Side-chain replacements in a nanobody against a Phenylobacterium MliC family protein

The target is an MliC family protein from Phenylobacterium sp.

Target sequence: MLNPHQPAAVLHCDNGETVEASYADDIAIVRYKNRRHVMRSVISGSGARYVGEGMQWWTKGFDRGTIAPILPGEDVASAEPVTCRAGPPPP

Starting nanobody, numbered sequentially like the target: EVQLVESGGGLVQPGGSLRLSCAASGRTSSILMMGWFRQAPGQEREFVALIMWSSGNTDYSDSAKGRFTISRDNAKNTVYLQMNSLKPEDTGVYFCAARTIVELNKLYWGQGTQVTVSS

The predicted pose of the binder on its target:
Amino acid sequence: MLNPHQPAAVLHCDNGETVEASYADDIAIVRYKNRRHVMRSVISGSGARYVGEGMQWWTKGFDRGTIAPILPGEDVASAEPVTCRAGPPPP
Amino acid sequence: EVQLVESGGGLVQPGGSLRLSCAASGRTSSILMMGWFRQAPGQEREFVALIMWSSGNTDYSDSAKGRFTISRDNAKNTVYLQMNSLKPEDTGVYFCAARTIVELNKLYWGQGTQVTVSS
Repeated sequence: MLNPHQPAAVLHCDNGETVEASYADDIAIVRYKNRRHVMRSVISGSGARYVGEGMQWWTKGFDRGTIAPILPGEDVASAEPVTCRAGPPPP
Repeated sequence: EVQLVESGGGLVQPGGSLRLSCAASGRTSSILMMGWFRQAPGQEREFVALIMWSSGNTDYSDSAKGRFTISRDNAKNTVYLQMNSLKPEDTGVYFCAARTIVELNKLYWGQGTQVTVSS
């Protein structure tokens, strides 16, 4: 990781929560429900998938992702994912 | 800031192939991802494909899967879109896009390159 104060993207989730995500190399730092999770990129068939500290963050396209808890022993989270989208660009 | 320059568009028959290129310059060390959007006349710009710069992970729209392949040359800061089995509905202006780790709320755009698929 290059800088602990890296900017974060803010995404608004269908359950009313927010995801704040920042990235460096193969690491994502994701804040969700007031907890920070350090995650590492893993191989995926599509999108960028990050797993760590009991959570999965899986981006799709340029402006959205899904977040879900991932249980011990799972390669891919089985829990129902929550979809989150980047807010509109500033005026 | 990052500048993007596309090339490789043109006129092609249905079933044909084209390879698009997008060269990035400027602060290229901050690139998080690069990819392609397209826009047909009278329609919104739509996502086609992206590649994450560090990991190499890719993502495709449903219409692109199986026909298009995104790849990168990190040494040249260039991304490619290989388009096979082209159809008339693939016609449009193809735009290169990039996101940087320093401005995660913004996309950088190229000028676009025209792809026309017609007999």

All structures and binding effects described here are computed predictions, and none has been measured.

Round 1 introduces S54E and L104Q. Predicted binding is improved. In CDR3, L104 lies against target A8 and A9, whereas glutamine rests on target S22 and Y23 and hydrogen bonds to the Y23 backbone. In CDR2, position 54 gives up its contact with target D25. The new hydrogen bond may explain the gain, although neither replacement is tested alone. Both are carried forward.

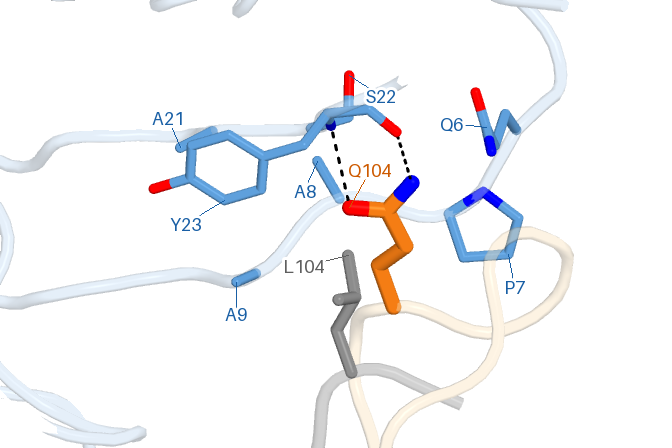
L104Q near target A8, A9, S22 and Y23, with the old side chain gray, the new one orange and target residues blue. Only one of the repeated predictions is pictured each time, with dashes for its possible hydrogen bonds; the discussion ignores those that don't recur across predictions.

Round 2 combines G35V and I101V. The variant is predicted to be strongly affinity-lowering, and no reliable complex is modelled. In the running best, G35 of CDR1 grazes target F62, while I101 of CDR3 contacts target M1, Q6 and A24. A side chain at 35 may crowd the surface that receives F62, but the two effects cannot be separated.

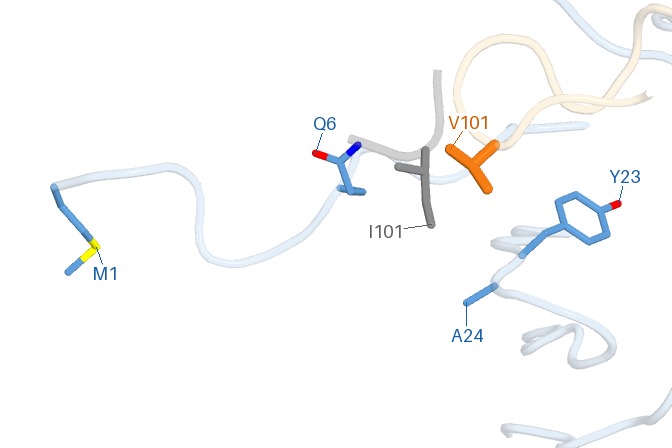
I101V with target M1, Q6, Y23 and A24.

Round 3 pairs G35Y with L50T. The variant is expected to bind far less strongly than the running best and has no dependable placement. Tyrosine adds a large ring beside target F62, and threonine shortens the CDR2 side chain that covers target G61 and F62. Either could spoil the fit around that aromatic residue.

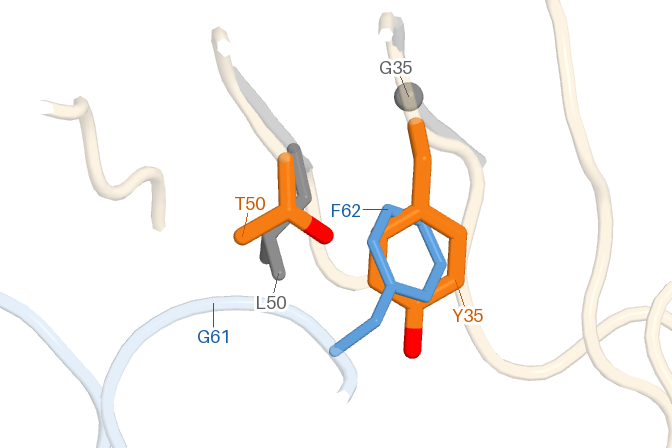
G35Y and L50T, overlaid on the earlier design's pose, with target G61 and F62.

Round 4 introduces M34I and Q104P. Binding-wise, the variant is predicted to be improved. Position 34 in CDR1 only skims target F62 with either side chain. Proline at 104 exchanges the glutamine's contacts for packing against target P7, A8 and A9. Binder N105 also gains a hydrogen bond to the target A8 backbone, M52 meets target A48, and T58 pairs backbones with target G47, while I101 loses its hold on target Q6 and A24. Proline may stiffen CDR3 in a suitable shape, though its share of the gain is not isolated. Both replacements join the running best.

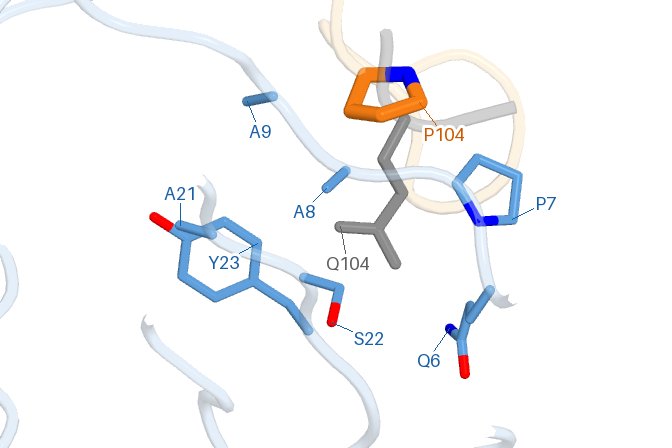
Q104P with target P7, A8, A9, S22 and Y23.

Round 5 makes N105D and L107I in CDR3. The variant is predicted to be affinity-lowering. N105 hydrogen bonds to the backbone of target A8 and V10 and lies against A9, whereas aspartate hardly reaches them. I107 retains the leucine's contact with target F62. The loss therefore probably arises at 105, where a carboxylate cannot donate hydrogen bonds as the amide does.

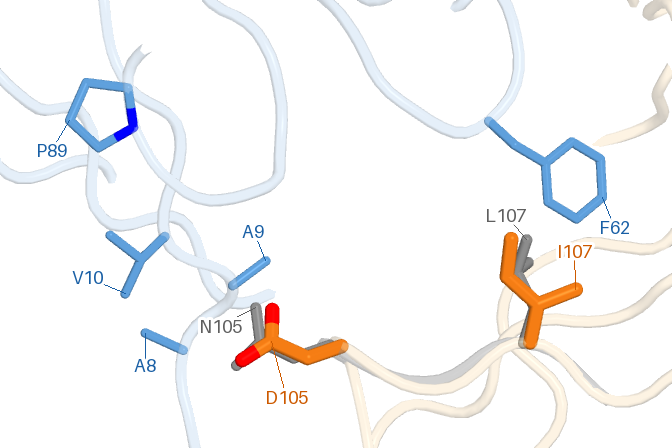
N105D and L107I with target A8, A9, V10 and F62.

Round 6 combines I34V and I101V. Modelled binding is weaker than that of the running best. Position 34 remains marginal to target F62, and V101 settles against target Y23, which isoleucine only brushes. These contacts do not explain the decline. The complex does persist with V101, which casts suspicion on G35V in round 2.

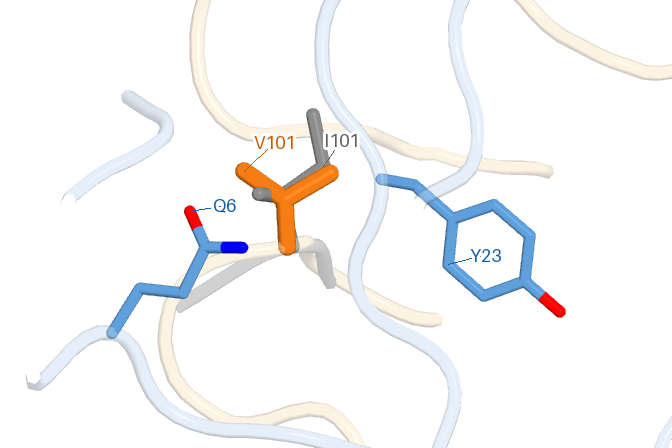
I101V with target Q6 and Y23.

Round 7 makes N105T alone. Predicted binding is severely impaired, with no trustworthy complex. Threonine is polar but shorter and branched near the backbone, so it presumably cannot reproduce the asparagine's hydrogen bonds to target A8 and V10. This single replacement shows that the modelled interface depends on position 105.

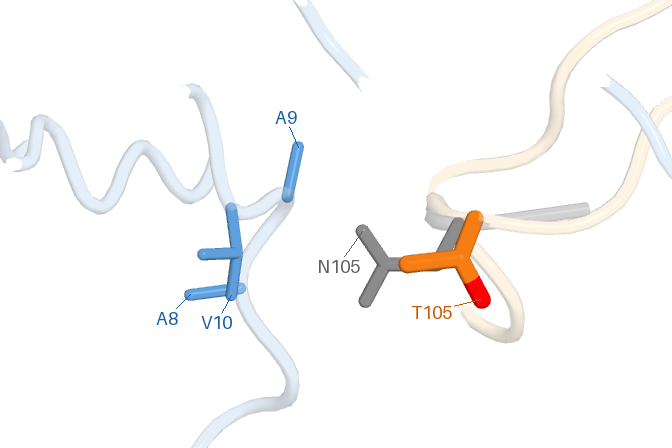
N105T, overlaid on the earlier design's pose, with target A8, A9 and V10.

Round 8 pairs I34F with N57M. The variant is computed to be strongly affinity-lowering, and its position on the target is uncertain. N57 in CDR2 hydrogen bonds to the target G47 backbone, a role that a methionine side chain is unlikely to fill. Position 34 usually points into a nanobody's core, so phenylalanine could also distort CDR1.

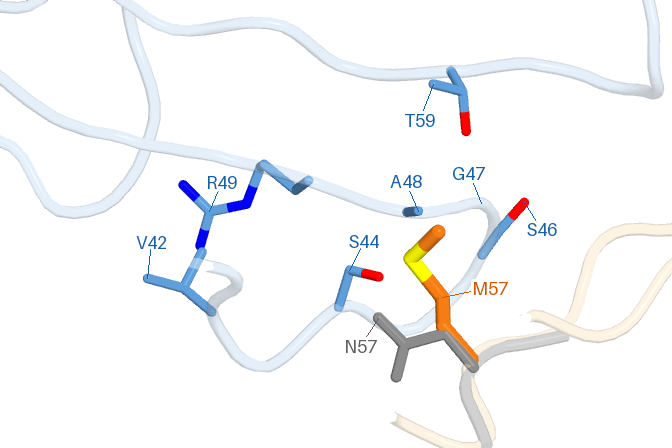
N57M, overlaid on the earlier design's pose, with target S44, S46, G47 and A48.

Round 9 makes L50F and D59S in CDR2. The variant is expected to bind much less strongly than the running best and finds no settled orientation. L50 fits against target G61 and F62, while D59 contacts target G47 and hydrogen bonds to the G61 backbone. Phenylalanine may be too bulky, serine too short, or both.

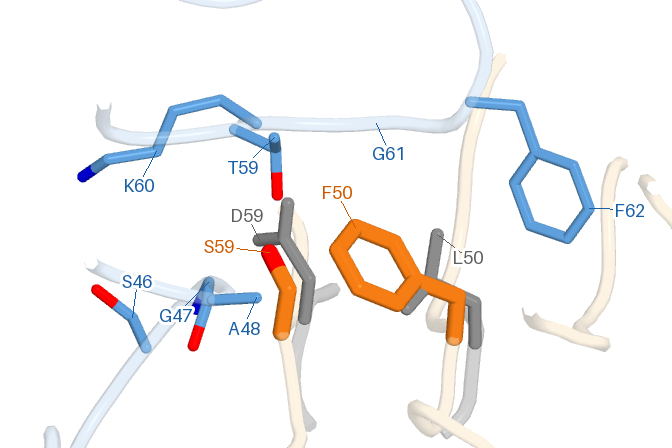
L50F and D59S with target G47, K60, G61 and F62.

Round 10 combines G35N and N105Y. Binding-wise, the prediction is greatly impaired, again without a reliable complex. Tyrosine removes the amide that engages the target A8 and V10 backbone, and asparagine adds polar bulk near target F62. Given round 7, the replacement at 105 could be sufficient.

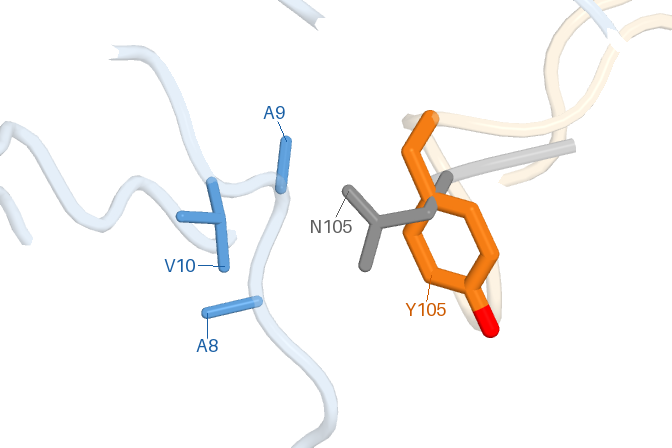
N105Y, overlaid on the earlier design's pose, with target A8, A9 and V10.

Round 11 introduces S55G and D59Q in CDR2. The variant is predicted to be roughly affinity-preserving. Glycine gives up only a glancing contact with target S41. Q59 keeps both the contact with target G47 and the hydrogen bond to the G61 backbone, and also reaches target K60, suggesting that a negative charge is dispensable here. Neither replacement is carried forward.

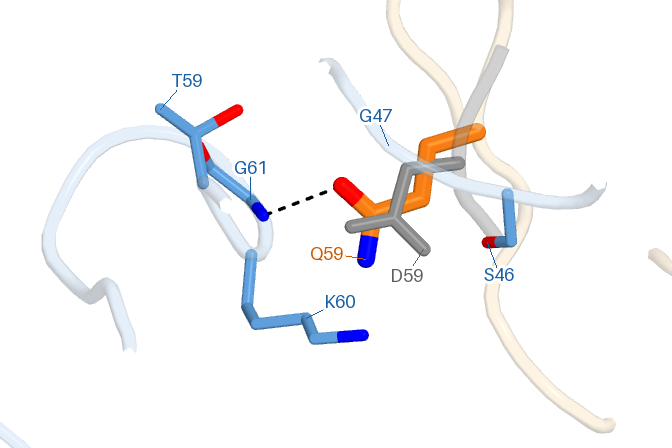
D59Q with target G47, K60 and G61.

Round 12 pairs I34F with P104L. Modelled binding is far weaker than that of the running best, and no credible arrangement emerges. Leucine removes the proline ring that sits against target P7, A8 and A9. However, the starting design forms a complex with L104, and I34F also appears in round 8, so bulk at 34 is a plausible cause.

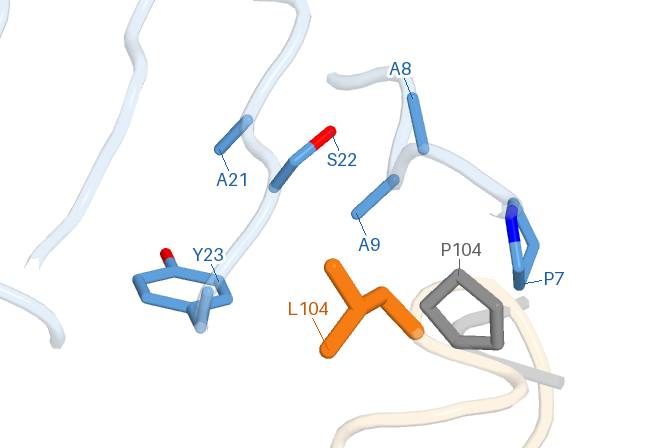
P104L with target P7, A8, A9 and Y23.

Round 13 makes V102E and L107Y in CDR3. Predicted binding is heavily impaired. Position 102 stays peripheral, near target P7. Y107 keeps the leucine's contact with target F62, adds a hydrogen bond to its backbone and reaches target P89 and P90, but framework F47 of the binder loses contact with F62. The larger ring may shift F62 from its seat, although the added charge at 102 could also contribute.

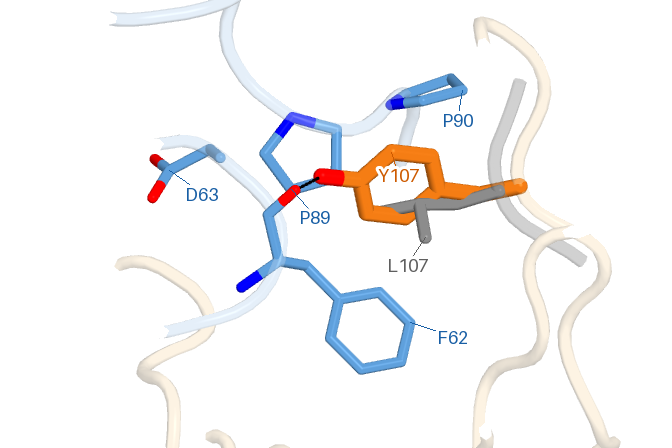
L107Y with target F62, D63, P89 and P90.

Round 14 combines G35Y and I101L. The variant is predicted to be sharply affinity-lowering and cannot be placed with confidence. I101 only lightly touches target Q6, P7 and Y23, and leucine is a conservative substitute. Tyrosine in place of the glycine near target F62 is the likelier cause, consistent with round 3.

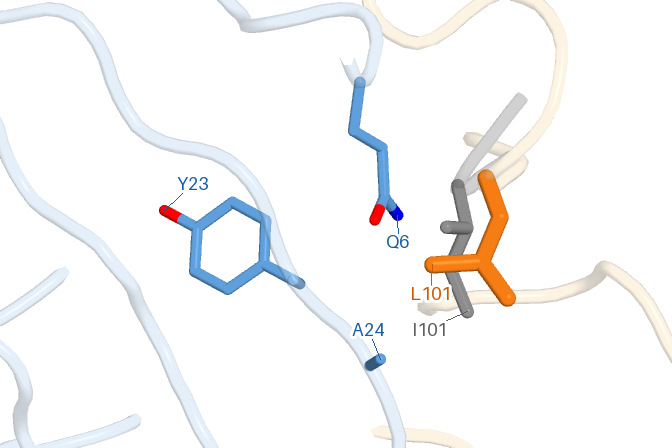
I101L, overlaid on the earlier design's pose, with target Q6, Y23 and A24.

Round 15 pairs I34K with N57Q. The variant is expected to bind less strongly than the running best. The longer amide at 57 trades the hydrogen bond to target G47 for bonds to target S44, and binder Y60 gains a backbone hydrogen bond to target K60. K34 stays at the fringe of target F62. The cost may lie in the lost G47 bond or in a charge at a normally buried position.

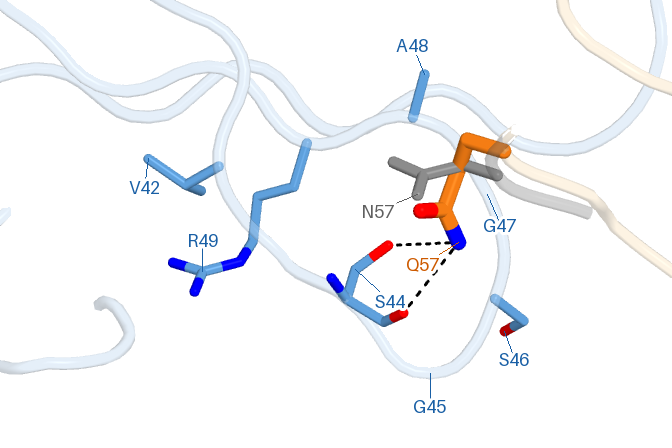
N57Q with target S44, S46 and G47.

Round 16 makes D59Q and P104M. Binding-wise, the variant is predicted to be greatly impaired, with no well-defined complex. Because Q59 preserves the contacts with target G47 and G61 in round 11, suspicion falls on methionine, which replaces the rigid ring against target P7, A8 and A9 with a flexible chain.

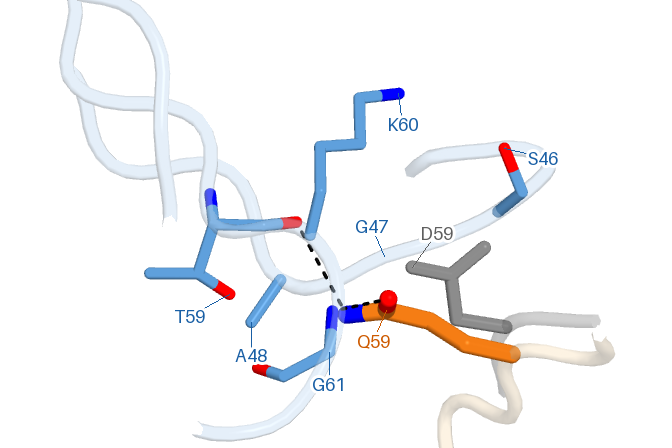
D59Q with target G47, K60 and G61.

Round 17 combines G35V and D59N. The variant is computed to be strongly affinity-lowering and lacks a dependable binding mode. Asparagine is close in shape to the aspartate that engages target G47 and G61, and an amide is tolerated there in round 11. Crowding by V35 near target F62 is again the more plausible explanation.

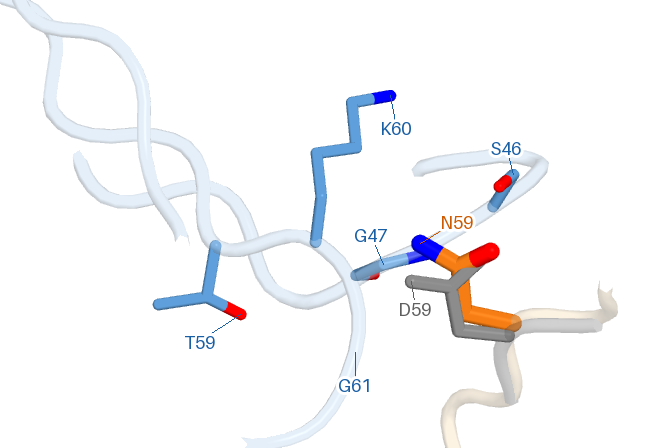
D59N, overlaid on the earlier design's pose, with target G47, K60 and G61.

Round 18 makes M33K alone in CDR1. The variant is predicted to bind far more strongly than the running best. Methionine lies against target F62; lysine keeps that contact and adds a hydrogen bond to the target G61 backbone. Its hydrocarbon stem apparently serves the ring while its amino group satisfies a backbone carbonyl. Binder R99 also comes to rest on F62, but it does so in several variants that bring no gain. M33K is retained.

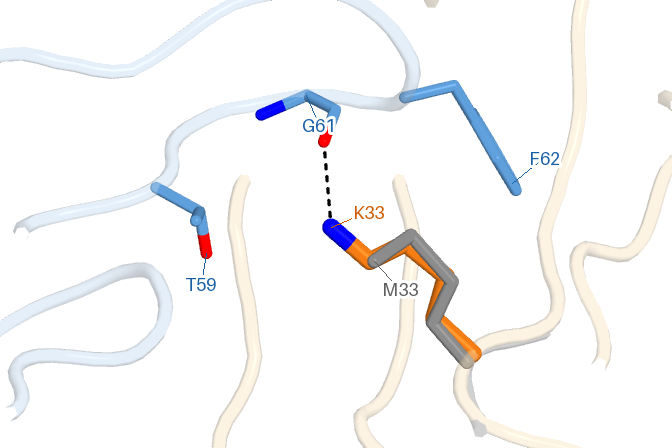
M33K with target T59, G61 and F62.

The best design overall carries M33K, M34I, S54E and L104P. It forms a confidently modelled complex and is predicted to bind far better than the starting nanobody.

Final sequence: EVQLVESGGGLVQPGGSLRLSCAASGRTSSILKIGWFRQAPGQEREFVALIMWESGNTDYSDSAKGRFTISRDNAKNTVYLQMNSLKPEDTGVYFCAARTIVEPNKLYWGQGTQVTVSS

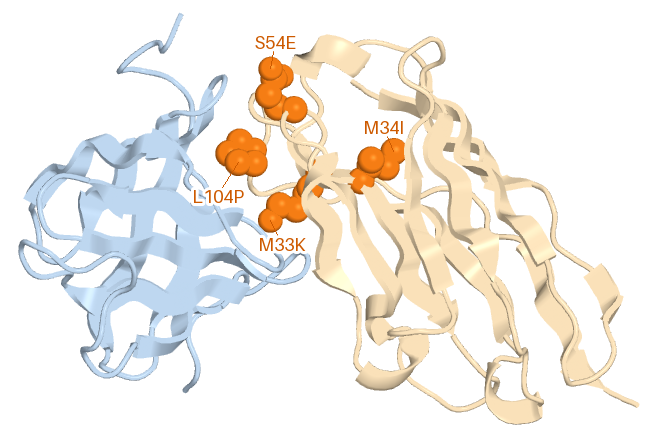
The final complex, with the target pale blue, the binder pale orange and side chains that differ from the start as orange spheres.

The predictions favor a binder that encloses target F62 with aromatic F37 and F47, medium-sized aliphatic L50 and L107, and the long stems of K33 and R99. The neighboring polar groups also need partners: K33 and D59 hydrogen bond to the target G61 backbone, while R99 bonds to the F62 backbone and forms a salt bridge with target D63. Glutamine appears acceptable at 59.

On the flanks, the predictions favor proline at 104 against target P7 to A9 and asparagine at 105 for the backbone of A8 and V10. Binder N57 engages target S44 and G47, T58 pairs backbones with G47, and hydrophobic M52 meets target A48, while L32 and I101 cover target Y23. E54 lies near the like-charged target D25, so its retention is no evidence that an acid is preferred there.

The clearest change to avoid is loss of N105. The predictions also disfavor any tested side chain at 35, a large or charged residue at 34, replacement of L50 or N57, a long flexible residue at 104 and tyrosine at 107, although these cautions all rest on paired replacements.